The starting design was a 126-residue nanobody, modelled against a DUF2262 domain-containing protein from Bacteroidota, where it lay across several strands, their nearby loops and the end of a helix.

Target sequence: MERNYLKEYIEFSNEFRKSNHSKDSTEKIYNLLYELENATREKEDNLVLSNVYTLLGFYRSAYEVFKEIADLNNKKEVSKLYVMEQKAKSHENNFIIKDIRKYRAKKEQLKLTLNDFTISEEDQNKFEIPQTDIIIFNKVVKDRISIYLSNADIEKYSDTVISHINWLSDCKNELIGFYNQNNEFTDEKANNDWYDTLEVYSIKITITNSGNIDTLVSAGDDFFQDHILDVEMTNRTITSMNYDG

Starting design: EVQLVESGGGLVQPGGSLRLSCAASGFTFDMKRMYWVRQAPGKGLEWVATISHDGDRTYYVDSVKGRFTISRDNAKKSLYLQMNSLRAEDTAVYYCARFRFFFPGMSKVPGLIEYRGQGTLVTVSS

Residues are numbered sequentially along each chain, not by an antibody scheme. In CDR1, binder M31 rested on target K204, D214, T215 and L216, while binder D30, K32 and R33 formed salt bridges to target K204, E232 and D230, respectively. CDR2 reached target D244 through R57 and Y59. CDR3 ran along the target strand from M241 to Y243 and met the neighbouring helix. All structures and binding outcomes here were computed, and none was measured.

Relative to the starting design, the first variant, R100L, was predicted to weaken the association greatly. In CDR3, R100 had lain against target F178 and N182, hydrogen bonded to N182 and paired its backbone with target M241. With leucine there was no reliable pose, perhaps because a shorter, branched side chain lacks arginine's reach and polar tip.

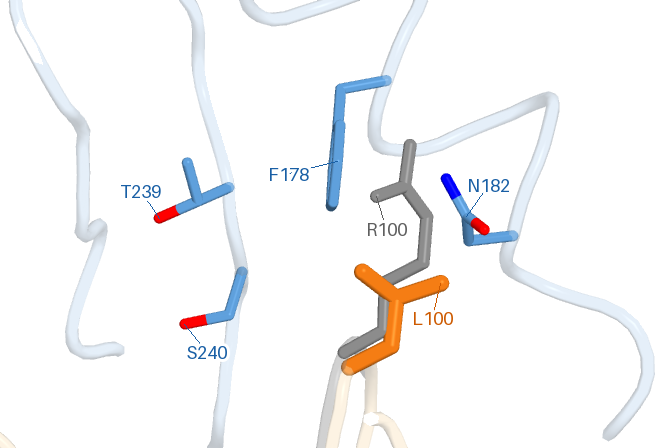
R100L near target F178 and N182, with the old side chain gray, the new one orange and target residues blue. These views use one predicted model apiece and draw its polar contacts as dashes; the description keeps to bonds found in a majority of the models.

Were the binder to take on F101G, the expected result would be a large loss of binding. F101 had bridged target Y179, N182 and N183, around the helix end, and M241 on the strand. Glycine has no side chain to fill that space, which may be why the complex could not be modelled with confidence.

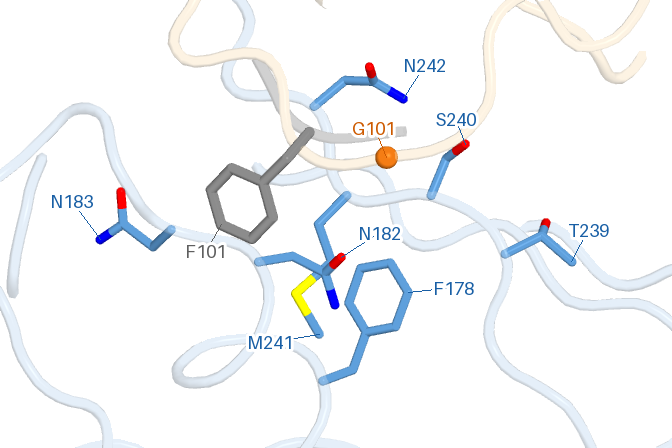
F101G beside target N182, N183 and M241.

For F101I, the model expected binding to fall sharply. No dependable pose replaced the ring's contacts with helix and strand. Isoleucine is hydrophobic too, so the site probably favored the size and flat shape of phenylalanine.

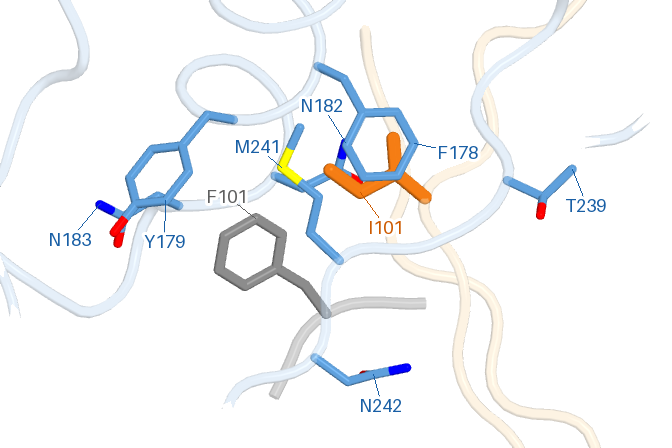
F101I laid onto the earlier pose, with target Y179, N182, N183 and M241.

Predicted affinity for D30Q was essentially unaltered. Binder D30 had held target K204 through a salt bridge and a backbone hydrogen bond, whereas glutamine found no lasting partner. New contacts may have compensated: binder H53 now leaned on and hydrogen bonded to K204, and binder R33 gained a backbone hydrogen bond with target E232. The working design kept D30.

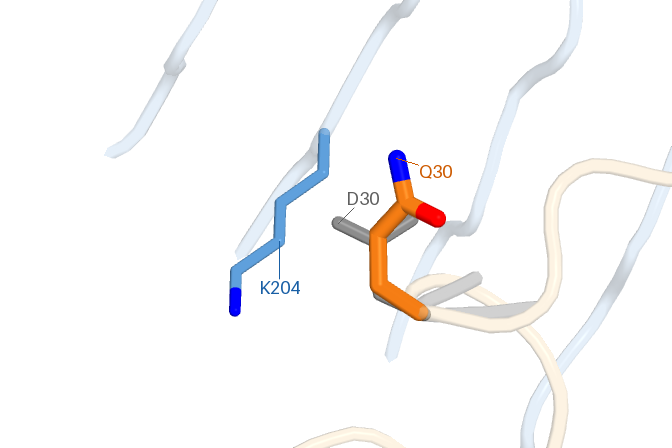
D30Q beside target K204.

Within the binder, the H53S/F101G change greatly decreased predicted affinity. H53 in CDR2 had touched target L216, and F101 had spanned helix and strand. Without these rings, the binder could not be placed reliably. Since F101G alone had fared similarly, the effect of H53S remained unknown.

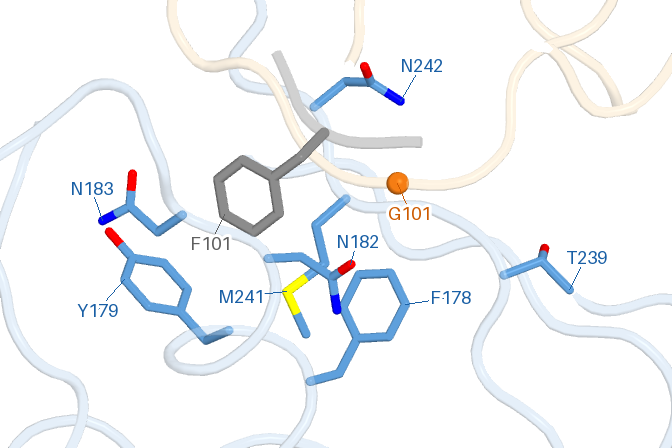
The F101G edit of this pair, with target Y179, N182 and M241.

What R100N did, basically, was cut modelled binding by a wide margin. Arginine's contacts with target F178, N182 and M241 gave way to an uncertain pose. Asparagine can hydrogen bond but is much shorter, suggesting that polarity without length was insufficient.

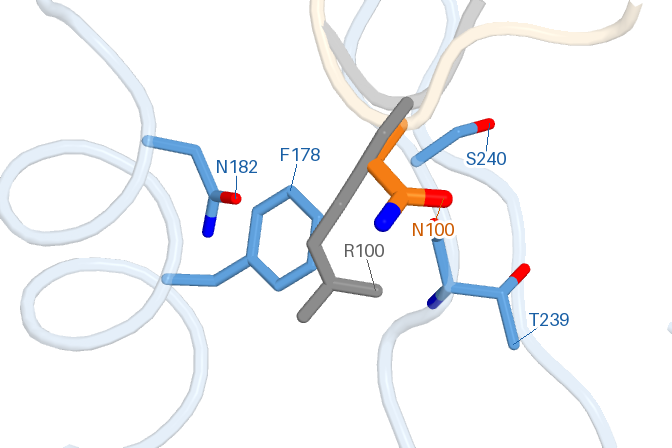
R100N near target F178 and N182.

Relative to the working design, R100I/F101G severely weakened the predicted association. The pair replaced adjacent side chains that had gripped the target helix around F178, Y179 and N182, and no convincing pose emerged. Isoleucine's share could not be separated from that of F101G.

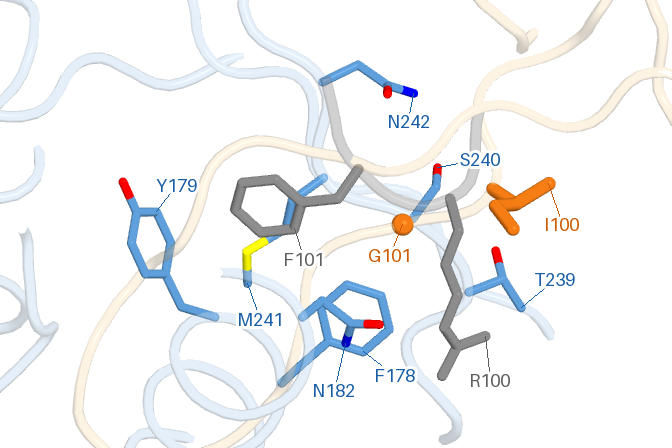
R100I/F101G laid onto the earlier pose, with target F178, Y179, N182 and M241.

With F102V, the computed result was a heavy loss of binding. F102 had paired its backbone with target M241 and Y243, and had both packed against and hydrogen bonded to N242. Valine can make the same backbone bonds, yet gave no trustworthy pose, so the ring may have helped seat this stretch of CDR3.

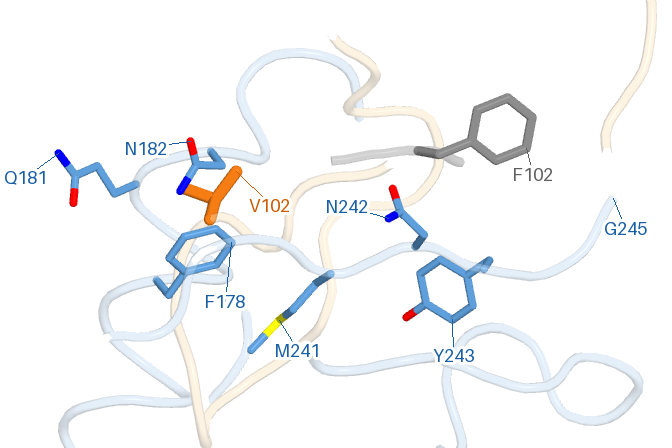
F102V laid onto the earlier pose, along target M241, N242 and Y243.

For E114Q, the model expected binding to rise. Glutamate at this CDR3 position had only grazed target T239, while glutamine hydrogen bonded to its backbone. An amide can donate a hydrogen bond where a charged carboxylate cannot, a plausible advantage beside a strand. E114Q entered the working design.

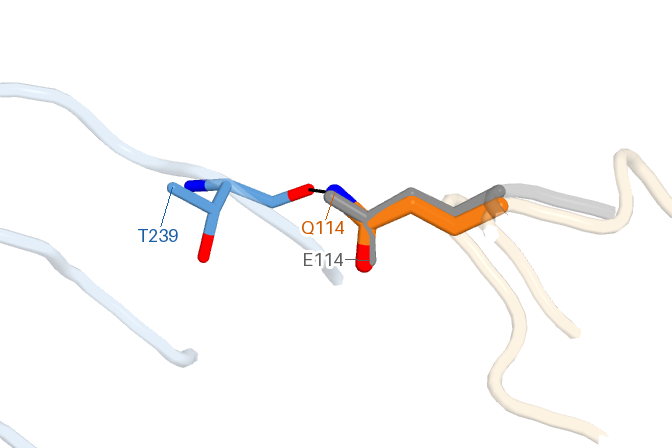
E114Q beside target T239.

Predicted affinity for Y35L was badly compromised. Y35 in CDR1 had merely brushed target N242 and Y243, yet leucine left the pose unresolved. Such light contacts did not explain the loss, though the ring may have supported the binder's own loops.

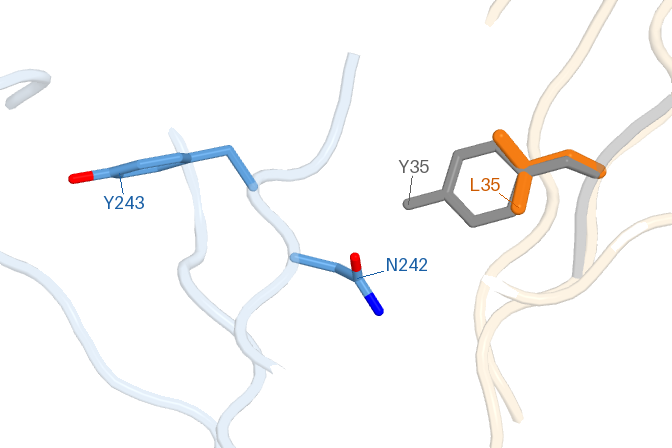
Y35L laid onto the earlier pose, near target N242 and Y243.

The P110E change increased the binder's predicted affinity. This CDR3 proline had made only glancing contact with target F185, and glutamate had no consistent partner, so the contacts offered no explanation. Removing proline's backbone constraint might have let the loop settle differently. P110E joined E114Q in the working design.

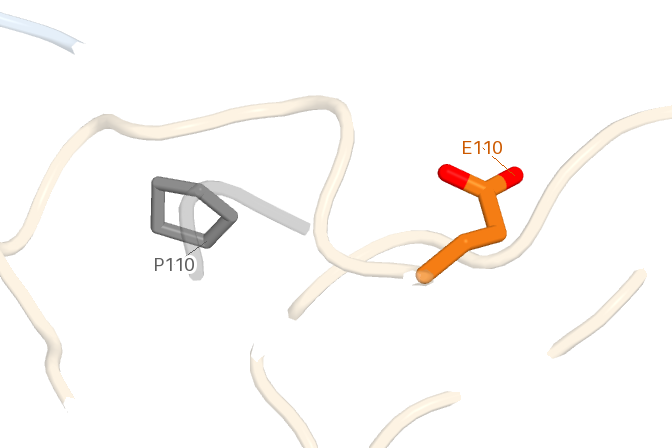
P110E with the old binder laid onto the new pose and no target residue close enough to draw.

What F101T/F102V did was reduce expected binding drastically. Smaller, branched side chains replaced the rings that had met the target helix end, M241 and N242, leaving no credible pose. This agreed with the earlier single edits at both positions, although threonine's own effect was not isolated.

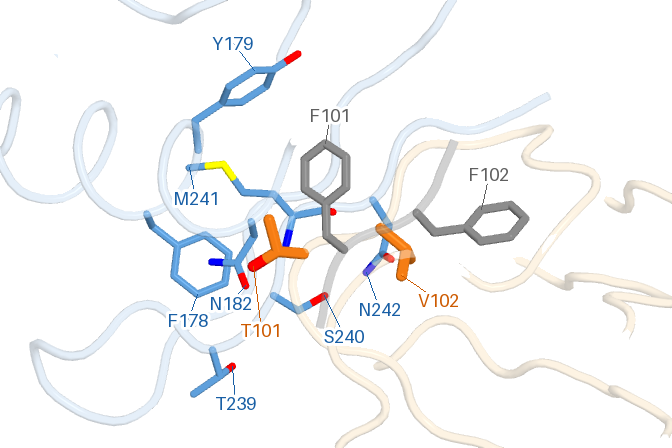
F101T/F102V laid onto the earlier pose, with target Y179, N182, M241 and N242.

Relative to the working design, R100M/L112I weakened the predicted association. Methionine preserved the packing on target F178 and N182 and the backbone pairing with M241, but lost the hydrogen bond to N182. Binder I112 sat against target F185, as leucine had. The missing bond was a plausible cost, but neither edit was tried alone. Methionine's long, unbranched chain may explain why a pose survived here, unlike with other replacements of R100, though this variant also carried E114Q/P110E.

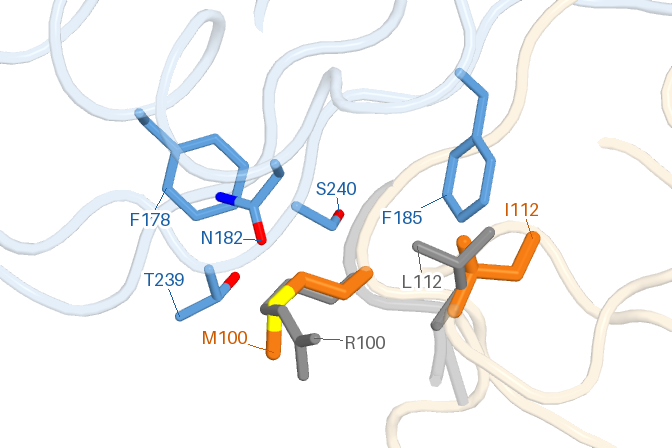
R100M/L112I with target F178, N182 and F185.

Were the binder to take on F99L, the expected result would be little change in binding. Leucine retained this CDR3 position's backbone hydrogen bond with target S240 and added one with N242. Contacts made through the backbone presumably had little need of the ring. The working design stayed as it was.

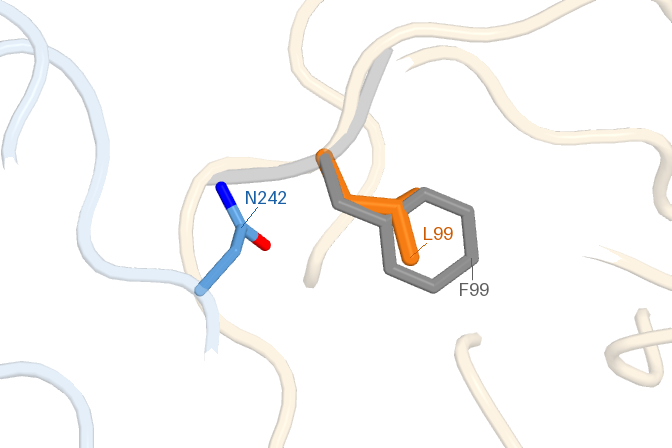
F99L near target N242.

For T58K/F99L, the model expected binding to rise. The backbone hydrogen bond at binder position 99 moved from target S240 to N242, while position 58 in CDR2 had no persistent target contact before or after. Because F99L alone had changed little, the gain pointed to T58K, by itself or together with leucine, for reasons the contacts did not reveal. Both edits were kept.

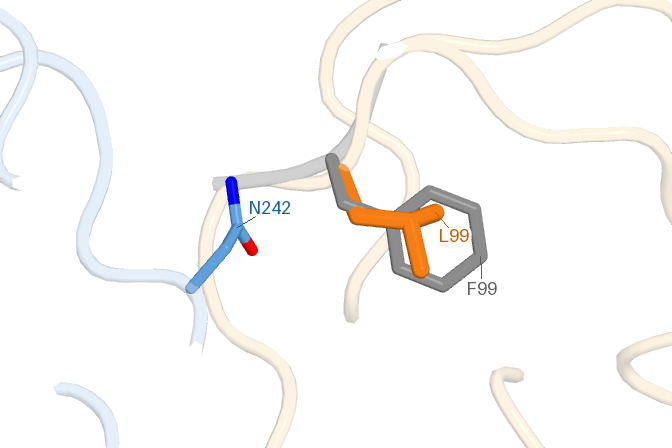
The F99L edit of this pair, near target N242.

The best design overall was T58K/F99L/P110E/E114Q, which had a confidently modelled interface and was predicted to bind far better than the start.

Final design: EVQLVESGGGLVQPGGSLRLSCAASGFTFDMKRMYWVRQAPGKGLEWVATISHDGDRKYYVDSVKGRFTISRDNAKKSLYLQMNSLRAEDTAVYYCARLRFFFPGMSKVEGLIQYRGQGTLVTVSS

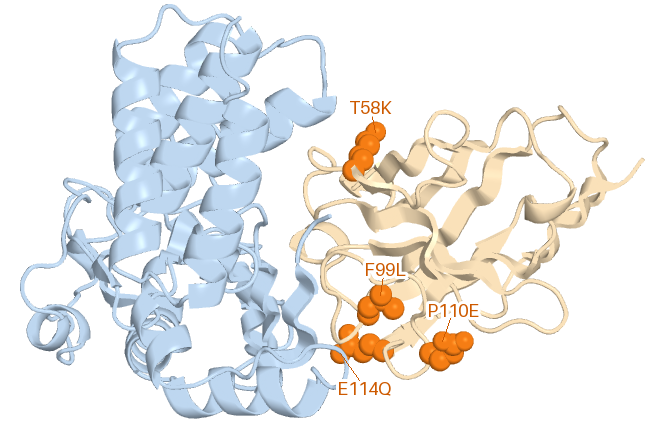
The whole final complex, with the target pale blue, the binder pale orange and the T58K/F99L/P110E/E114Q side chains as orange spheres.

Against this target, the predictions favored a CDR3 that paired its backbone with target M241 and Y243 while filling the space beside the helix. That meant a long, hydrogen-bonding arginine at binder position 100 and phenylalanine rings at 101 and 102, along with tyrosine at 35 in CDR1. Around this core, binder M31, F103 and P104 supplied packing, and R33 and R57 met the acidic target residues D230 and D244, although none of these was varied.

The predictions also favored an amide at binder position 114 to reach the backbone of target T239 and, for less clear reasons, glutamate at 110 and lysine at 58 alongside leucine at 99. Position 30 tolerated glutamine. The edits to avoid were those that shortened R100 or traded the rings at 35, 101 and 102 for smaller side chains, even hydrophobic ones.